# A lone tryptophan and its neighbours: a worked example in binder design

The target has only one tryptophan, and it lies within the site this binder covers. Its broad, largely nonpolar ring can pack against greasy side chains, while its ring nitrogen and its backbone can both take part in hydrogen bonds. Much of the problem is how to surround such a residue with the right neighbours.

The target is a cobalamin biosynthesis protein from Neokomagataea, possibly one domain of it. The binder is a minibinder of 66 residues.

Target sequence: MKEGHYVAGLGARPGVGADDIVALLRAVLPAGVSRLAVPVFRLGEIGILHAAEALGLEIAWIAAEALAERQKDCMSHSARAQAAVGFSSVAEGCALVGAGVGSTIVVPKQVGRNVTCAVAVSGGD

Starting binder: PNPESKEERIRQKIREFEKKLRRIIRYYERRKKKGKMTPDVKEEFITALRELIKQFLREILDIILS

A model of the two together, with the target as the first chain:
């Protein structure tokens, strides 16, 4: 129940379609989530930009260094993701970074077609 | 494969950068046109531009030094 802001984090393959992202996020995101944390190595992915626009989400761009810092706090880890992009937990890591210092996972990694998402809540002040 | 000269590889990176830049600019222009350019959104636009430029410059440097 604790008041705080919730941030969705996104992992995606290059070339992911907007419809796949929208389908996953509509199925998973709690009401009231307005920010989508996206790793900077997916800058310019048109599917992500279109999905954020369609869902009314504001994008937070997550730097690689910040993502690395929060890997230890993630619950799900993928060897394939580690090999492909150098991070074993992109969606959860992005959510944690986007929700700030002290944030915690409230929706663990959910998997859709070419896309993953997770949700984190900001920490107490 | 990438059998191309350094010049050809650089030209390809420039085209990729231009495409990504156009997509980012268009996205934020649409938000501005709809009255949704808050200070936070403006800062995210600046962040996206900065990170895209960093990525591009690193890629170009890697080609030149290879």

Structures and outcomes alike come from a structure prediction model, and no experiment has confirmed any of them. Each round below tried one or two edits on the running best, the most favourably predicted design so far.

## The site at the start

The tryptophan is the target's W61, on a strand with R35, E58, I59 and A60. Beside it are helix residues I46, L49, H50, A52 and E53, and a loop region with V40, F41, L43 and G44.

Two binder helices covered this surface. On helix 1, I24 packed on the target's L49 and W61, Y27 on L49, E53 and I59, and Y28 hydrogen-bonded to W61. K20 and R23 met G44, while R30 and R31 formed salt bridges with E53 and E58. On helix 2, E44 paired with R35 and hydrogen-bonded to the backbone of W61, A48 packed on W61, E51 on V40, and L52 on L43.

## Around E58 and W61

Round 1 made the edit R31Y on helix 1, and predicted affinity fell sharply. In the starting design, the binder's R31 formed a salt bridge with the target's E58. The model found no reliable placement for the edited binder, so its new contacts cannot be read. A likely factor is that tyrosine carries no positive charge to pair with E58. The starting design remained the running best.

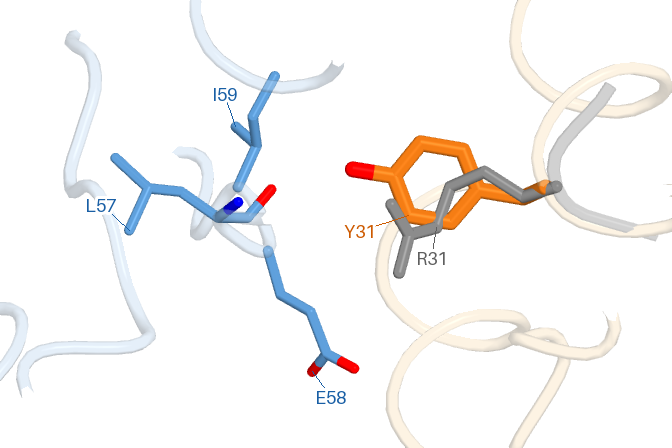
R31Y beside the target's L57, E58 and I59, with the old side chain in gray, the new one in orange and the target's residues in blue. Each close-up shows one of several predicted models, with close polar atoms joined by dashes; a bond that most other predictions lack is treated as absent in the text.

Round 2 combined T38A, in the loop between the helices, with A48M on helix 2. Predicted affinity again fell sharply. T38 had no steady contact with the target, whereas the small A48 packed on W61. The binding pose was again too uncertain to interpret. The longer methionine may have been too large for the space beside W61, but the two edits were made together and the loss cannot be assigned to either. The running best was unchanged.

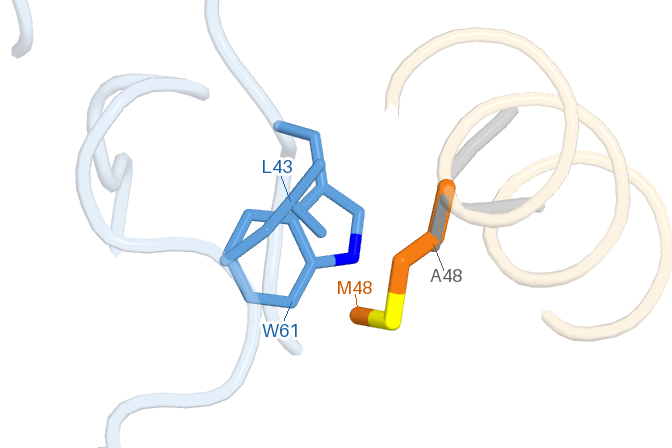
A48M beside the target's L43 and W61.

Round 3 made the edit I53P on helix 2, and predicted affinity rose. Neither the old isoleucine nor the new proline held a steady target contact. The one recorded gain was elsewhere, where the binder's I24 now also packed on G44. Proline usually disturbs the middle of a helix, so this result is not one that general chemistry would suggest, and the contacts do not explain it. The design with P53 became the running best.

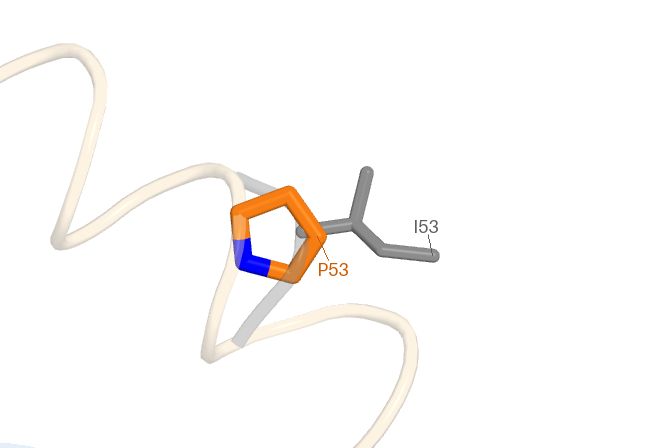
I53P on the binder, with no target residue close enough to be drawn.

## Helix 1 across E53, W61 and L49

Round 4 made the edit R30G, and predicted affinity fell. R30 had formed a salt bridge with the target's E53, and glycine, having no side chain, made no steady contact there. Loss of that charge pairing is the plainest reading, though glycine also tends to loosen a helix. R30 stayed in the running best.

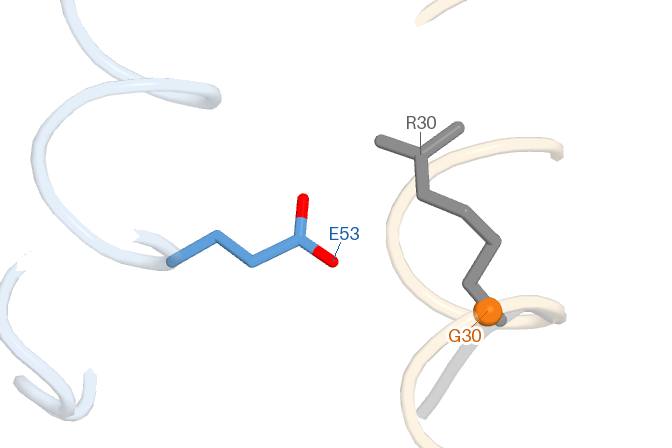
R30G beside the target's E53.

Round 5 made the edit Y28D, with a large fall in predicted affinity. The binder's Y28 had hydrogen-bonded to W61. No dependable pose emerged with aspartate, so what replaced that bond is unknown. Aspartate is smaller, charged and not aromatic, which probably suits the neighbourhood of a tryptophan less well. Y28 was kept.

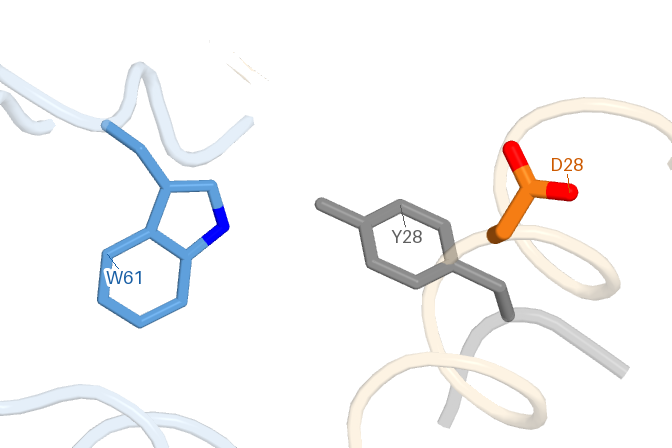
Y28D beside the target's W61.

Round 6 made the edit I24L, and predicted affinity fell. I24 had packed on four target residues, L43, G44, L49 and W61; L24 packed only on L43 and W61. Leucine and isoleucine are equally greasy and contain the same atoms, so the difference probably lies in shape, with the isoleucine branch fitting this patch better. The running best kept I24.

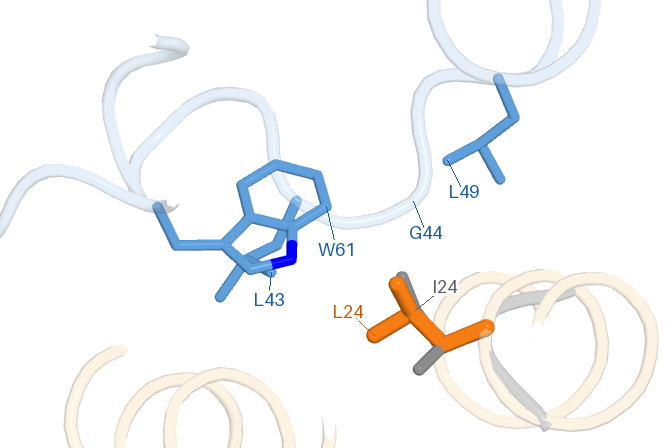
I24L beside the target's L43, G44, L49 and W61.

## The charged edge and the strand backbone

Round 7 made the edit D40R, near the start of helix 2, and predicted affinity rose. D40 had made no steady contact. R40 formed a salt bridge with the target's E58, although it also sat close to R35, which has the same charge. The gain suggests that the attraction to E58 outweighed the repulsion from R35. This design, carrying R40 and P53, became the running best.

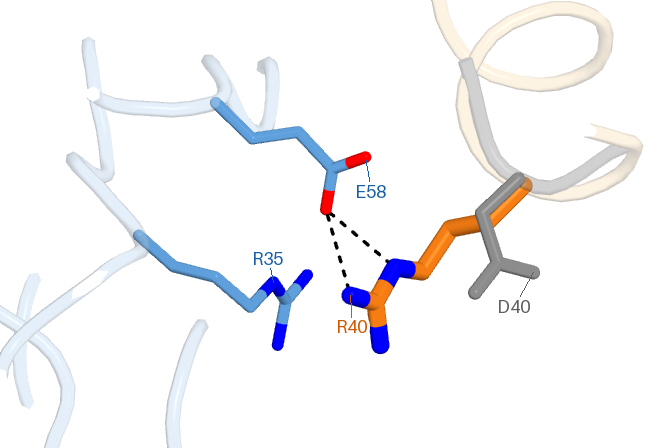
D40R beside the target's R35 and E58.

Round 8 made the edit E44Y, and predicted affinity fell sharply. In the running best, E44 packed on A60 and hydrogen-bonded to the backbone of W61. With Y44 the whole pose shifted: the tyrosine packed on L43, L49 and W61 and hydrogen-bonded to the backbone of G44, while the binder's R23 lost its contacts with G44 and I46. Tyrosine's bulk may have forced the shift, and its new contacts did not make up for it. E44 stayed.

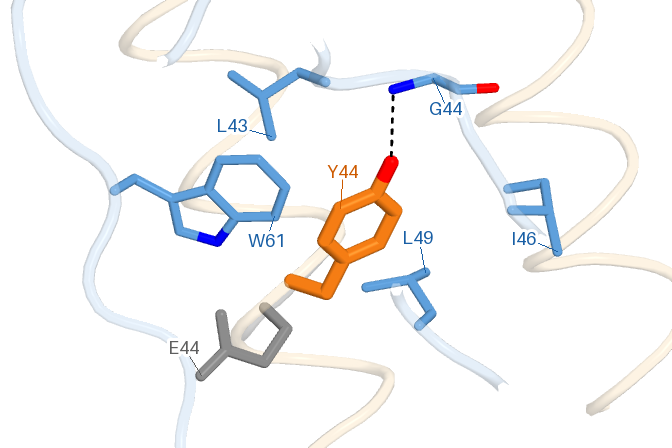
E44Y beside the target's L43, G44, I46, L49 and W61, with the old binder laid onto the new pose.

Round 9 paired Y27F on helix 1 with R40E on helix 2, and predicted affinity fell sharply. F27 kept the packing of Y27 on L49, E53 and I59 and added A52. E40, by contrast, lost the salt bridge with E58 and had no steady contact. Placing a negative charge near E58 is a plausible cause, but the loss of tyrosine's hydroxyl was not tested alone. The running best did not change.

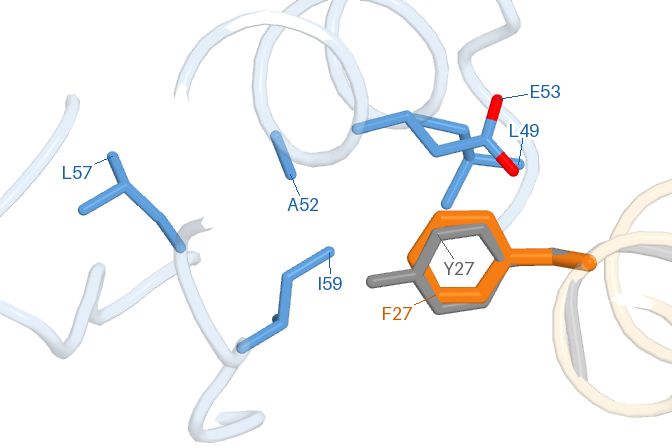
Y27F beside the target's L49, A52, E53, L57 and I59.

Round 10 made the edit Q55G, farther along helix 2, and predicted affinity held steady. Q55 had only grazed the target's V40, F41 and L43, and G55 made no steady contact. So little was lost probably because the glutamine had contributed little. With no gain, Q55 remained in the running best.

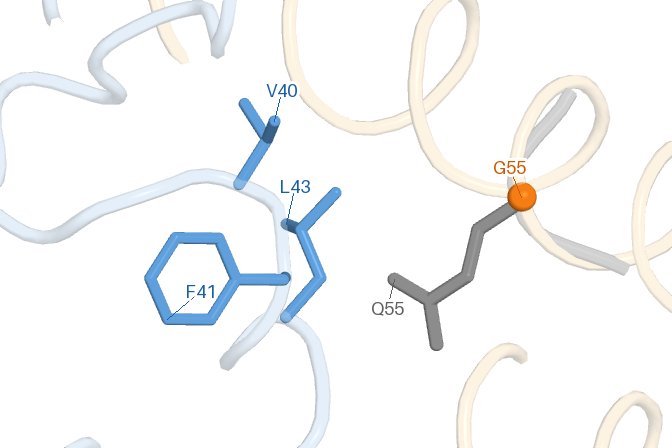
Q55G beside the target's V40, F41 and L43.

Round 11 returned to position 44 with E44K, and predicted affinity fell sharply. K44 still packed on A60 but lost the hydrogen bond to the backbone of W61. The binder's V41 also lost its packing on E58, while Q55 gained packing on F41. Lysine reverses the charge close to R35, so repulsion probably added to the lost bond. E44 was retained.

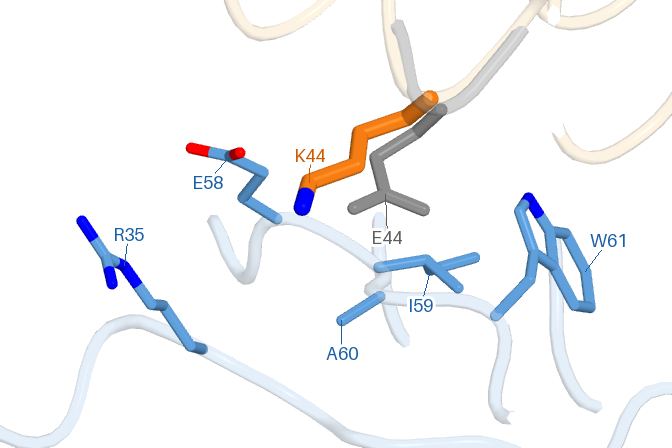
E44K beside the target's R35, E58, I59, A60 and W61.

## Helix 2 over W61, L43 and V40

Round 12 combined A48Q and L52Y, and predicted affinity fell sharply. A48 had packed on W61 and L52 on L43. The model could not settle on a pose for the pair, so neither new side chain can be judged by its contacts. Both edits brought in larger, more polar side chains, which may have suited these nonpolar contacts poorly, but their separate effects are unknown. The running best stood.

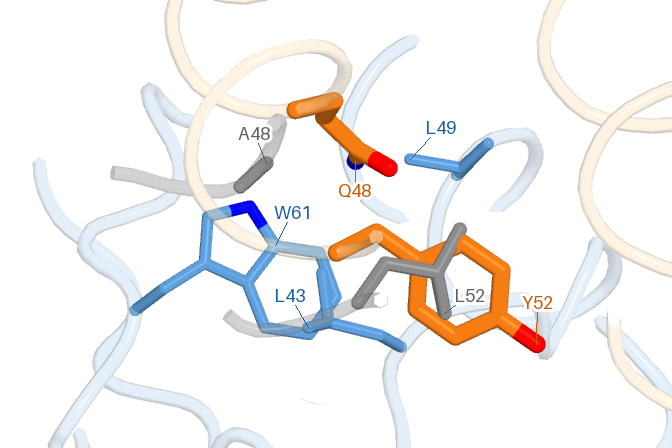
A48Q and L52Y beside the target's L43, L49 and W61.

Round 13 combined T47M and E51L, and predicted affinity fell. M47 touched W61 only lightly, as T47 had. L51 kept the packing on V40 and added W61 and A63, yet the binder's I24 lost L49 and its E44 lost A60. New greasy contacts therefore came at the expense of established ones. Which edit was responsible remained open, and neither was carried forward.

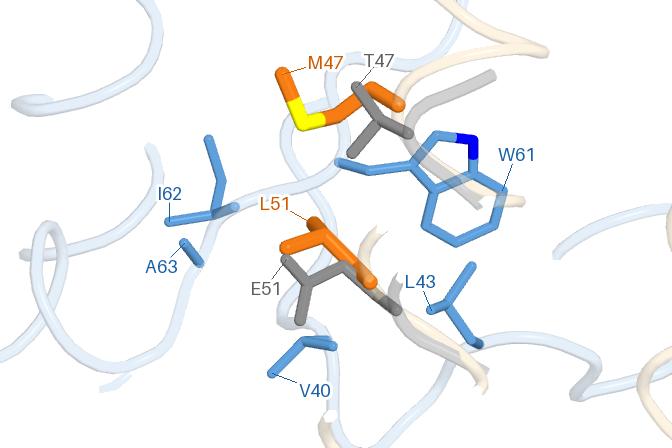
E51L and T47M beside the target's V40, L43, W61, I62 and A63.

Round 14 made the edit L52V, and predicted affinity fell. V52 still packed on L43, but the binder's K20 lost its packing on G44 and I24 lost L49, while E51 gained L43. Valine is shorter than leucine and may have filled the space less completely. L52 stayed in the running best.

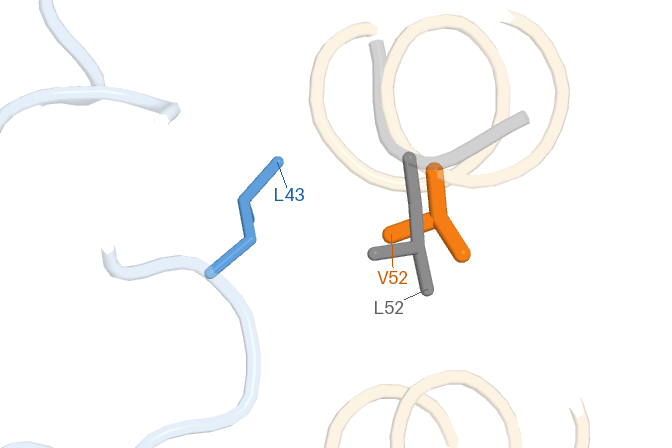
L52V beside the target's L43.

Round 15 made the edit E51F, and predicted affinity barely moved. E51 had packed on V40; F51 did the same and added A63. The extra nonpolar contact brought no clear benefit, which suggests that this position tolerates quite different side chains. The running best kept E51.

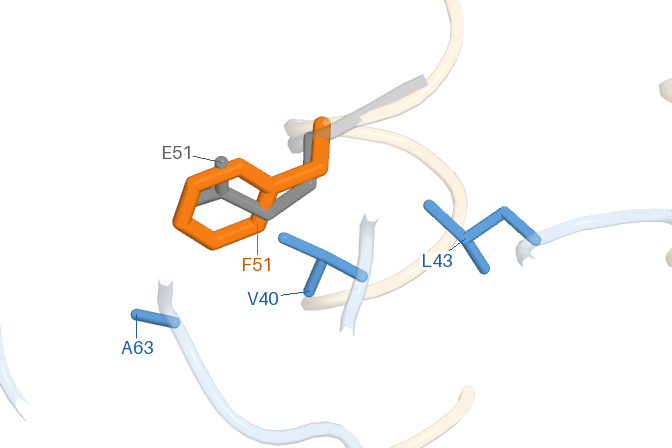
E51F beside the target's V40, L43 and A63.

## The G44 loop and the far end of helix 2

Round 16 combined R23N on helix 1 with R40S on helix 2, and predicted affinity was essentially unchanged. N23 kept the hydrogen bond to the backbone of G44 and the packing on I46, and also packed on G44. S40 exchanged the salt bridge with E58 for a hydrogen bond to it. Asparagine can evidently do R23's polar work in the model, but a gain at one position could have masked a loss at the other. Neither edit was kept.

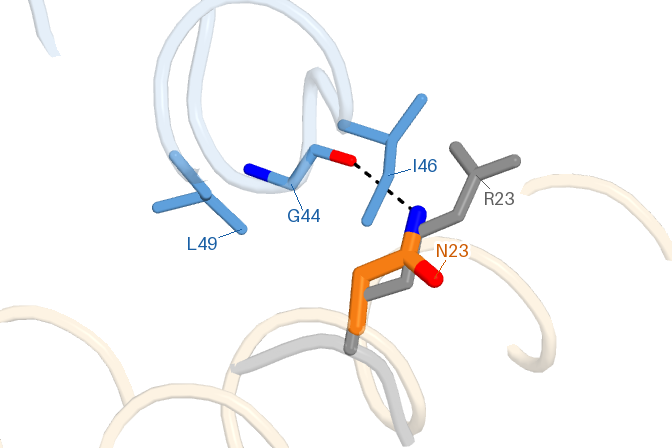
R23N beside the target's G44, I46 and L49.

Round 17 combined K20R and E44K, and predicted affinity fell sharply. K20 had packed on G44, and E44 had held A60 and the backbone of W61. The new pose was not trustworthy enough to compare contacts. E44K alone had already caused a large fall, so it is a sufficient explanation; K20R remains untested by itself. The running best was unchanged.

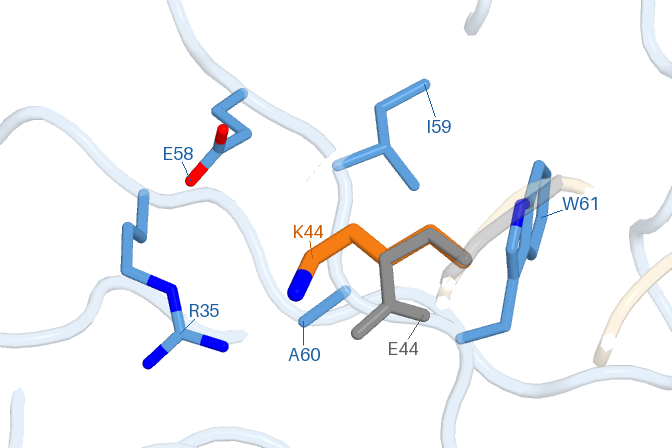
E44K beside the target's R35, E58, I59, A60 and W61, with the variant laid onto the earlier pose.

Round 18 combined R23N and Q55L, and predicted affinity rose. N23 made the same contacts as in round 16, with G44 and I46. L55 packed on V40, where Q55 had made only weak contact. A greasy leucine suits a greasy valine, so Q55L may have helped, but it was never tried without R23N and the credit stays shared. This design became the running best.

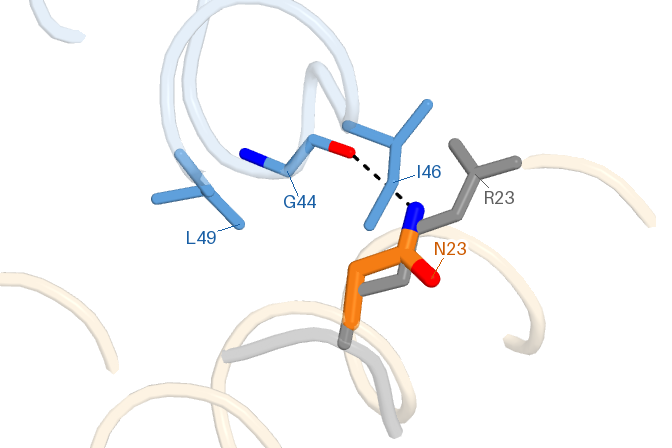
R23N beside the target's G44, I46 and L49.

The overall best was therefore the design from round 18, carrying R23N, D40R, I53P and Q55L. Its predicted affinity was far higher than that of the starting binder, and the model placed its interface with confidence.

Final binder: PNPESKEERIRQKIREFEKKLRNIIRYYERRKKKGKMTPRVKEEFITALRELPKLFLREILDIILS

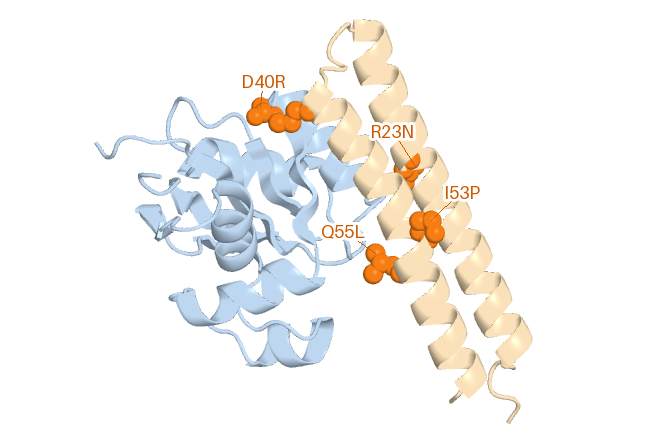
The whole final complex, with the target in pale blue, the binder in pale orange, and the side chains that differ from the start (N23, R40, P53 and L55) as orange spheres.

## What this target wants from a binder

The predictions favor a snug, nonpolar surface around the target's W61, L43 and L49. Isoleucine at binder position 24 and leucine at 52 did better than their close relatives, so shape seems to matter as well as greasiness. Small A48 is the safe choice against W61, although its larger replacements were only tried alongside other edits. Y28 should stay aromatic and able to hydrogen-bond.

Charge needs matching just as carefully. The predictions favor a positive side chain at position 30 for the target's E53, and one at 40 for E58. Serine at 40 was tolerated only in company with R23N, and glutamate there accompanied a large fall shared with Y27F. R31 paired with E58 at the start, and its replacement by tyrosine was costly. Position 44 calls for glutamate, which reaches the backbone of W61; both tyrosine and lysine there brought large predicted losses.

Near G44, asparagine at position 23 keeps the hydrogen bond to the loop backbone. Near V40, leucine at 55 looks promising, though its benefit was never separated from that of N23. Position 51 is permissive, and added greasy contact there earned nothing clear. Proline at 53 was favored for reasons the contacts do not show, so it is better treated as a finding about this binder than as a general rule.

What to avoid, on these predictions, is bulk that displaces the helices, a lost or reversed charge opposite E53, E58 or R35, and any new contact bought by giving up those around W61 and L49.